User: Which surface does this nanobody cover on its target, the nucleoside diphosphate kinase regulator from Gammaproteobacteria?

Target: MKPGVAGGKNMLPKPEIIVSSEDYNQLYALLDTLPDSKTTDLLVDELERAKVVSAEQLPENVVSMYSQVTFTVLSTGKTFTCRLVYPHQAHERDALSILKPVGSAILGLSIGDVIEWPLENNRQTLVRIDRVVAC

Starting nanobody: QVQLVESGGGVVQPGRSLRLSCAASGFTFSRHTMGWYRQAPGKQRELVASITSYAGRLYYADSVKGRFTISRDNSKNTMYLQMNSLKPEDTAVYYCAKRYFYYDGGPSYVWGQGTQVTVSS

Predicted structure:
């Protein structure tokens, strides 16, 4: 069944994502170094749904690796700005690892897209992409 | 490097069955979506069925739903297509495919050499 189709409390279908061929290839290379886990399964699932384009064809308003992304948690109204990075760079200031649930969830989204974001203890919230500055 | 080798094609009468296999090597098979495509003479290559790595999500073209079953065995790096109730319209070269992206971008695939399926009386 399609993700996000209503069956009780399902709220939103997942938006179509767009990923550059360079990011697609590098993310799969990362996955080849990692054991199976829920984290890697989520990233594989995102990549399997992606429309893959060249870097030249990637729209400027789409989240890619190394993008600075501003997003709002709709339940609280709080806004966050971070740079989407690979795990070995997660120590850097304002870095968000692609392996974190939010990181994998926002990859390939466009400004204005809203996606469900899991919180702790089976809660979830909605996150809206407000701003993307490409690397 | 990446190699996909199809087998199991042949000539069969309408209503009969065939099982195609795709042996894969040169990549982490268990983490990639795999697909079966087909191409009839003079027609464009079309997606027949696909299977994701995660949770084994399945897709089937409308023309084959209920008749074809895609599956995979990750321990053998092999994908299968069980084709039941074959019709003359199913006559085509069948290809297994893996998504792959070259430096020029754009959607791309690594293809096997193909296996011929012919359904005729």
């Amino acid at each position: 069944m399609k993700p996000g189709v209503a069956g009780g409390k399902n709220m939103l279908p997942k938006p179509e994502i767009i990923v550059s061929s360079e990011d697609y290839n590098q993310l799969y290379a990362l996955l080849d170094t990692l054991p199976d886990s829920k984290t890697t399964d989520l990233l594989v699932d995102e990549l399997e749904r992606a429309k893959v384009v060249s870097a030249e064809q990637l729209p400027e308003n789409v989240v890619s690796m190394y993008s600075q992304v501003t997003f709002t948690v709709l339940s609280t109204g709080k806004t966050f700005t971070c740079r989407l990075v690979y795990p070995h760079q997660a120590h850097e200031r304002d870095a968000l690892s692609i392996l974190k649930p939010v990181g994998s969830a926002i990859l390939g989204l466009s400004i204005g897209d809203v996606i469900e974001w899991p919180l702790e203890n089976n809660r979830q919230t909605l996150v809206r992409i407000d701003r993307v500055v490409a690397c | 490097q990446v190699q996909l080798v199809e087998s199991g094609g042949g000539v069969v009468q309408p209503g009969r069955s065939l099982r195609l296999s795709c042996a894969a090597s040169g990549f982490t098979f268990s983490r990639h979506t795999m697909g079966w495509y087909r191409q009839a003479p003079g027609k464009q290559r079309e997606l027949v069925a696909s299977i994701t790595s995660y949770a084994g999500r399945l897709y089937y073209a409308d023309s084959v739903k209920g008749r074809f079953t895609i599956s995979r065995d990750n321990s053998k790096n092999t994908m299968y297509l069980q084709m039941n109730s074959l019709k003359p319209e199913d006559t085509a070269v069948y290809y297994c495919a893996k998504r792959y992206f070259y430096y020029d971008g754009g959607p791309s695939y690594v293809w096997g050499q193909g296996t011929q399926v012919t359904v005729s009386s």

Expert: It covers a largely helical surface where acidic side chains lie beside tyrosines and aliphatic residues. All structures and binding outcomes here are computer predictions, not measurements. Numbering runs sequentially along each chain, without an antibody scheme. Each step mutates the parent sequence, the best nanobody so far.

User: What does Arg31 to Phe do in CDR1?

Expert: It is predicted to be deleterious. Arg31 forms a salt bridge with the target's Asp36 and hydrogen bonds to the target backbone at Leu31, Leu34 and Pro35. A phenyl ring can do neither, which may explain why the variant has no reliable modelled placement.

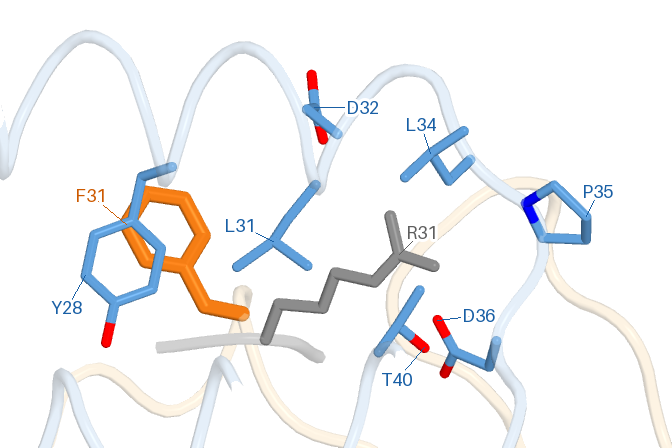
Arg31 to Phe near target Leu31 and Asp36, with the old side chain gray, the new one orange and target residues blue. Dashes in these pictures mark polar contacts in a single prediction; some don't hold up in repeat predictions, and the text doesn't count them.

User: And Arg31 to Val, with Phe101 to Ile and Gly106 to Val in CDR3?

Expert: The combination underperforms in silico. It removes Arg31's polar group and the ring that rests against target Tyr24 and Val52, while Gly106 has no lasting contact to lose. The new arrangement is uncertain, and no single mutation can be blamed.

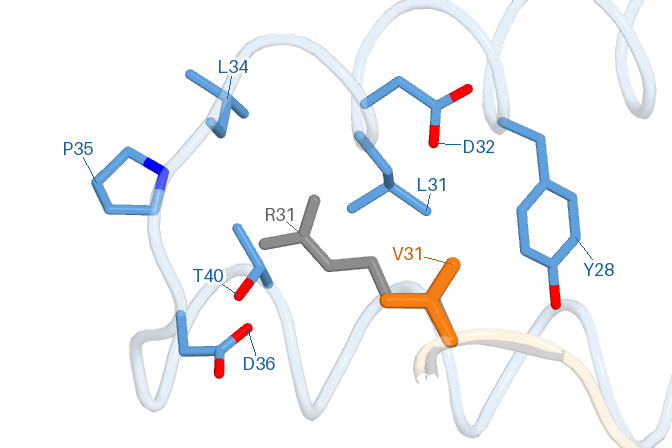
Arg31 to Val, overlaid on the parent pose, near target Leu31 and Asp36.

User: What about Arg31 to Tyr?

Expert: This variant is predicted to bind worse, with no dependable pose. Tyrosine can donate a hydrogen bond, but probably cannot replace a flexible cation beside target Asp36.

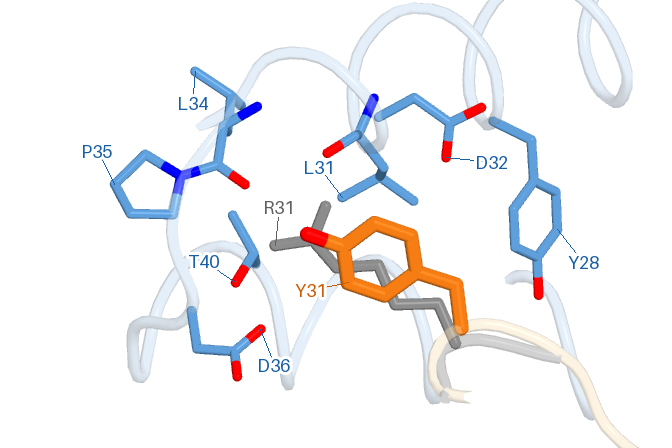
Arg31 to Tyr, overlaid on the parent pose, near target Leu34 and Asp36.

User: How do Thr28 to His in CDR1, and Ser53 to Pro and Arg57 to Phe in CDR2, fare together?

Expert: They are computed to be unfavorable. In the parent sequence, Thr28 and Ser53 hydrogen bond to target Asp32 and Glu48 respectively, and Arg57 pairs with target Asp45. Proline lacks a backbone NH and phenylalanine a charge, so lost polar contacts are plausible, though the variant's placement is unresolved.

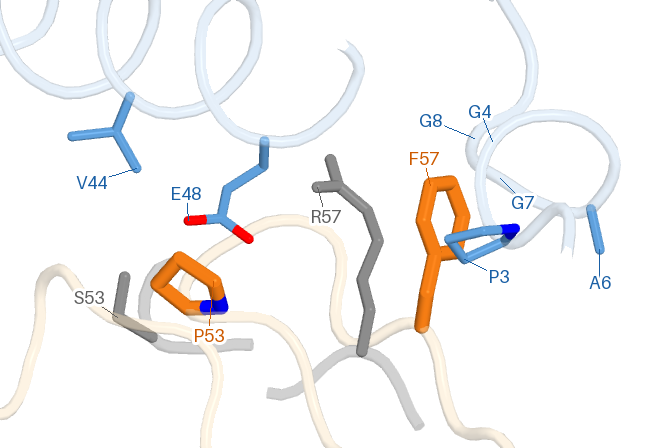
Arg57 to Phe and Ser53 to Pro, with target residues including Val44 and Glu48.

User: What happens with Gly105 to Trp in CDR3?

Expert: It is predicted to be deleterious. Gly105 only grazes target Ser21, Val53 and Ser54. An indole may not fit there, but no trustworthy pose confirms that.

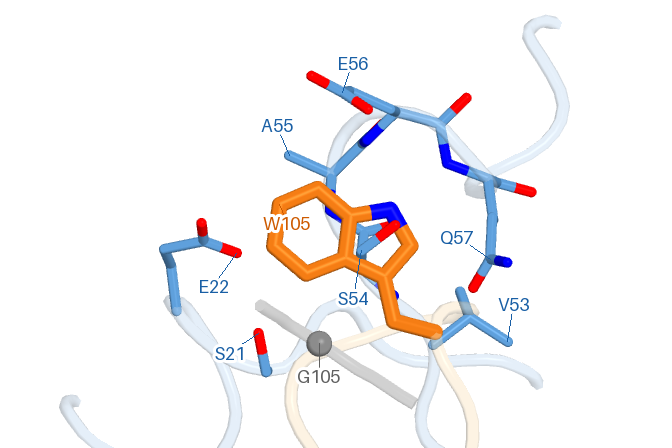
Gly105 to Trp, overlaid on the parent pose, near target Ser21, Val53 and Ser54.

User: And next door, Asp104 to Tyr?

Expert: Worse binding is predicted. Asp104 merely brushes target Ser54 and the variant cannot be placed reliably, so the contacts do not explain this result.

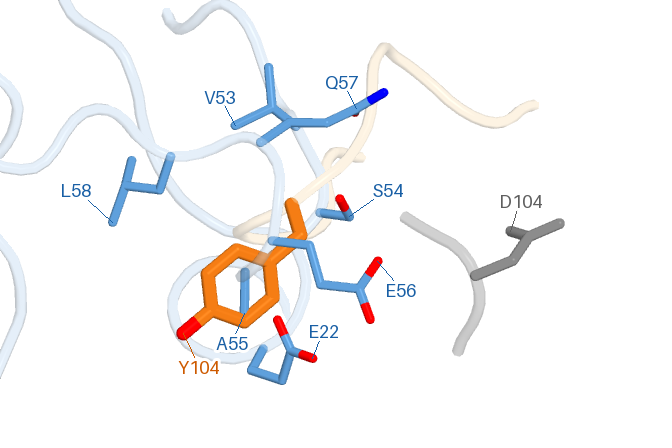
Asp104 to Tyr, overlaid on the parent pose, near target Ser54 and Gln57.

User: What does His32 to Ala do in CDR1?

Expert: It underperforms in silico. His32 lies against target Tyr28, and a methyl group is probably too small to keep that contact. The resulting geometry is uncertain.

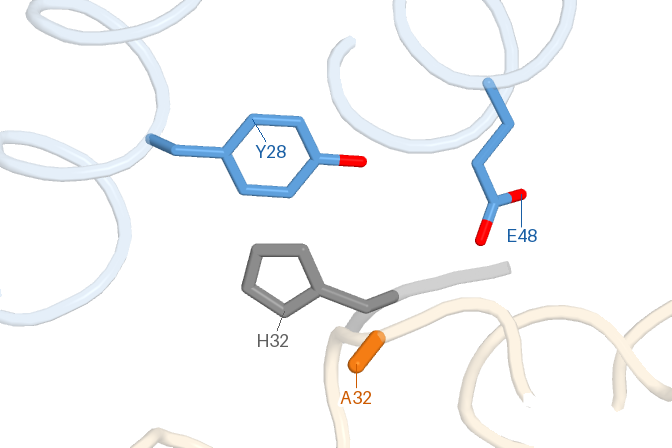
His32 to Ala, with target Tyr28 and Glu48.

User: What about Thr33 to Glu, Gly105 to Arg and Pro107 to Leu?

Expert: This step is computed to be unfavorable, with no clear binding mode. Thr33 in CDR1 hydrogen bonds to target Glu48 through backbone and side chain, so glutamate could bring repulsion. The CDR3 mutations may also matter, although Gly105 makes little contact and Pro107 none that persists.

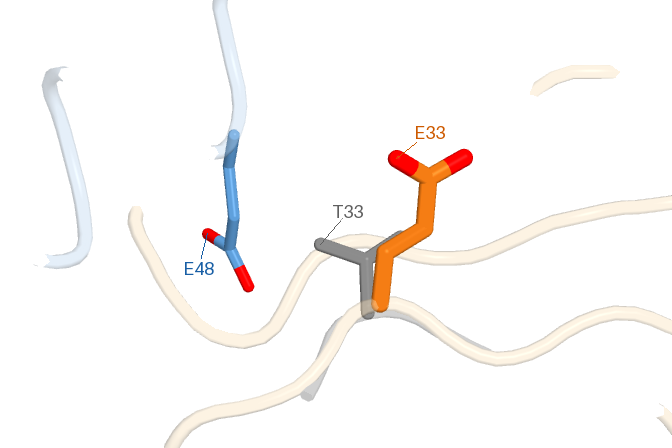
Thr33 to Glu, with target Glu48.

User: And Gly105 to Ser?

Expert: The variant is predicted to bind worse, and its contacts are unresolved. Since small serine and bulky tryptophan both fall short at this lightly touching position, the loop may need glycine's backbone freedom.

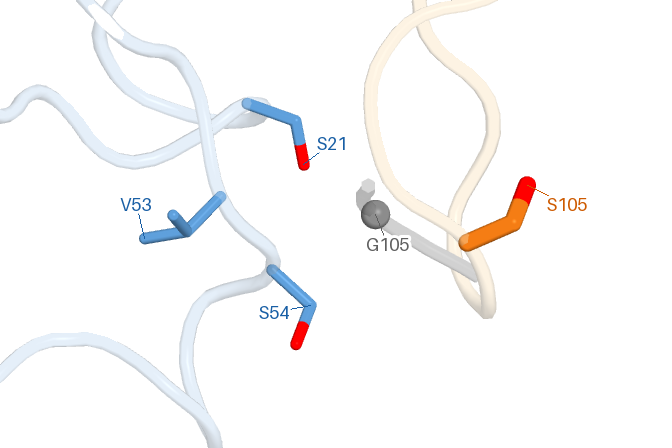
Gly105 to Ser, with target Ser21, Val53 and Ser54.

User: What does Tyr54 to Asn do in CDR2?

Expert: It is predicted to be strongly beneficial, and enters the parent sequence. Tyr54 packs against target Asp41, whereas asparagine holds no steady contact. Elsewhere, the binder's Gly105 gains a backbone hydrogen bond to target Ser21. Removing a bulky ring from an acidic patch may let the nanobody settle better.

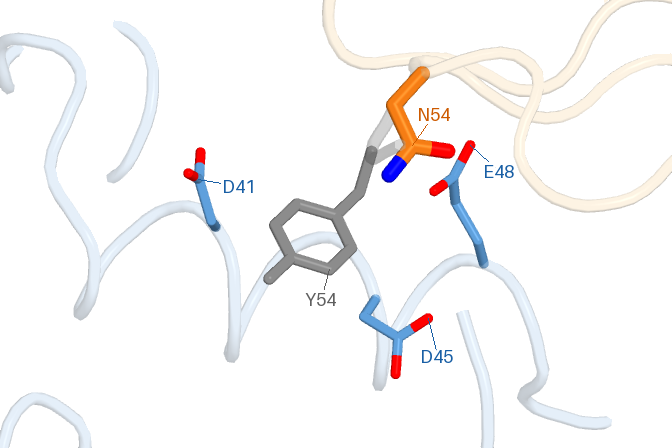
Tyr54 to Asn, with target Asp41, Asp45 and Glu48.

User: How about Thr28 to Ile, Arg31 to Gln and Asp104 to Asn?

Expert: Together they underperform badly in silico, leaving no credible pose. Isoleucine lacks the hydroxyl for bonding to target Asp32, and glutamine the charge for target Asp36. Asp104 only skims the target, but the three effects cannot be separated.

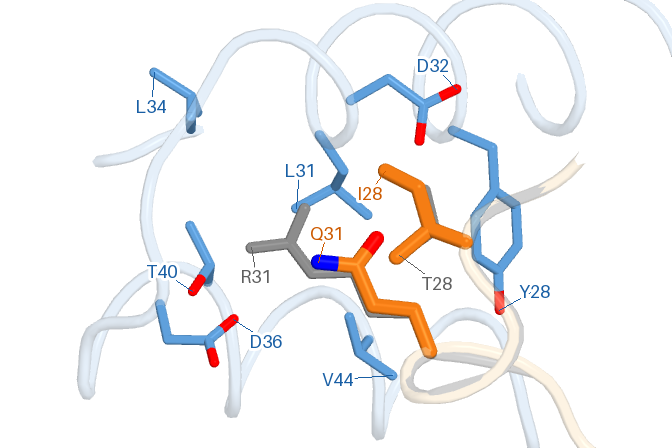
Arg31 to Gln and Thr28 to Ile, overlaid on the parent pose, near target Asp32 and Asp36.

User: And Asn54 to Arg?

Expert: Better binding is predicted, so it is carried forward. Where asparagine has no stable partner, arginine packs against target Asp41 and forms salt bridges with both Asp41 and Asp45, a charge match that likely explains the gain. The binder's Arg57 gives up target Asp45, instead bonding to the target's Glu48 backbone and lying against its Arg49.

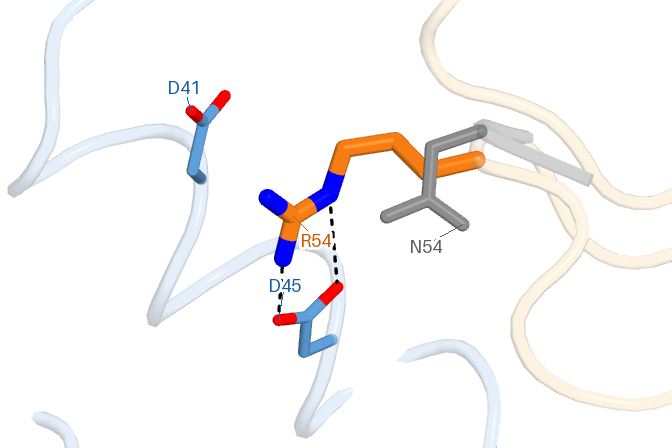
Asn54 to Arg, with target Asp41 and Asp45.

User: What about Thr52 to Ser, Arg54 to Tyr and Tyr103 to Asp?

Expert: They are computed to be highly unfavorable. Position 54 loses both salt bridges, although binder Arg57 returns to target Asp45. Thr52's packing against target Glu48 and Tyr103's backbone bond to target Ser21 both fade to glancing contacts. The earlier single mutations suggest Tyr54 accounts for at least part of the loss.

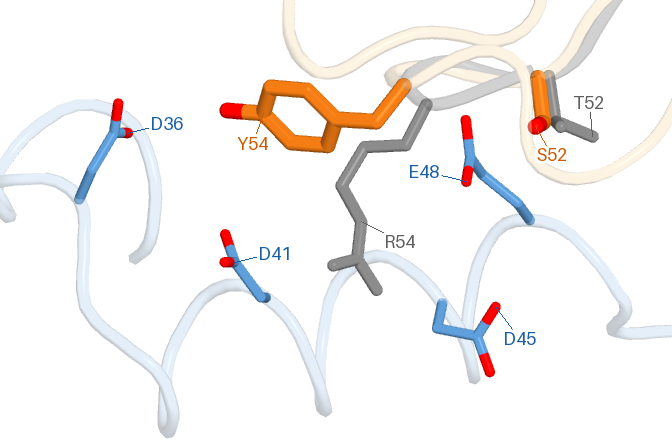
Arg54 to Tyr and Thr52 to Ser, with target Asp36, Asp41, Asp45 and Glu48.

User: And His32 to Phe, Arg54 to Asp and Tyr103 to His?

Expert: This variant is predicted to bind far worse. Phe32 keeps the packing against target Tyr28, but Asp54 puts a negative charge near target Glu48, which binder Thr52 no longer packs against. His103 loses the bond to target Ser21. Charge reversal is a likely contributor, though it is not isolated.

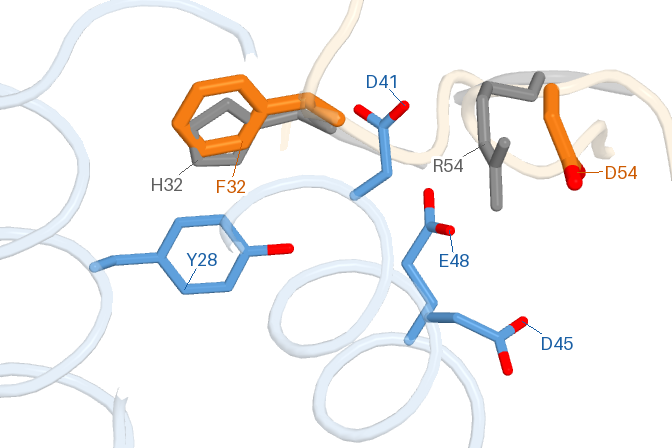
Arg54 to Asp and His32 to Phe, with target Tyr28, Asp41, Asp45 and Glu48.

User: What about Arg31 to Lys, Tyr102 to Arg and Tyr103 to Leu?

Expert: The trio outperforms the parent sequence in silico and is kept. Lys31 retains the salt bridge to target Asp36 and the bonds to the target's Leu31 and Leu34 backbone, losing the one to Pro35 but adding packing against Leu31. In CDR3, Leu103 preserves its backbone bond to target Ser21, while Arg102 loses its own. The binder's Ser30 gains a hydrogen bond to target Asp36. No mutation can take the credit alone.

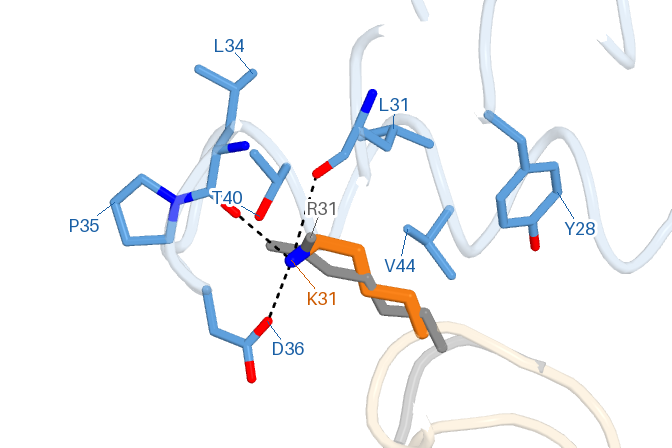
Arg31 to Lys, with target Leu31, Leu34, Asp36 and Val44.

User: Which design comes out best overall?

Expert: The one carrying Lys31, Arg54, Arg102 and Leu103. It is predicted to bind far better than the start, with a confidently modelled interface.

Final nanobody: QVQLVESGGGVVQPGRSLRLSCAASGFTFSKHTMGWYRQAPGKQRELVASITSRAGRLYYADSVKGRFTISRDNSKNTMYLQMNSLKPEDTAVYYCAKRYFRLDGGPSYVWGQGTQVTVSS

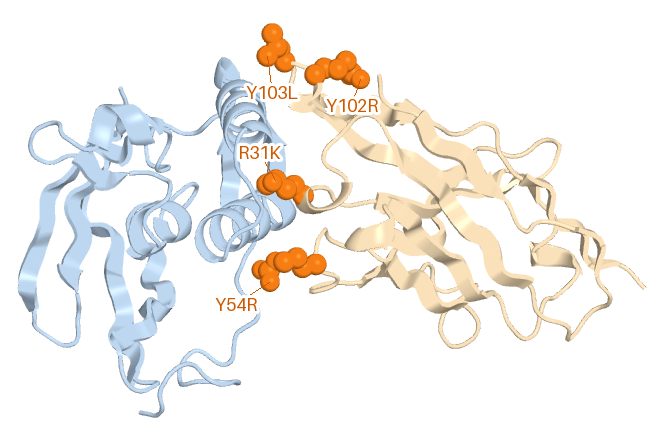
The final complex, with the target pale blue, the binder pale orange and side chains differing from the start as orange spheres.

User: So what does this target want from a binder?

Expert: The predictions favor long, positive side chains facing its aspartates: lysine or arginine at binder position 31 for target Asp36, and arginine at 54 for target Asp41 and Asp45. Small hydroxyl residues at binder positions 28, 30, 33 and 53 supply hydrogen bonds to the target's Asp32, Asp36 and Glu48. Rings at binder positions 32 and 101 cover target Tyr28, Tyr24 and Val52. Position 103 reaches target Ser21 through its backbone, with either tyrosine or leucine.

They disfavor uncharged residues at binder position 31, tyrosine at 54, alanine at 32, tyrosine at 104 and replacement of Gly105. Acidic residues at 33 or 54 also look unsuitable, though that evidence comes only from combined mutations.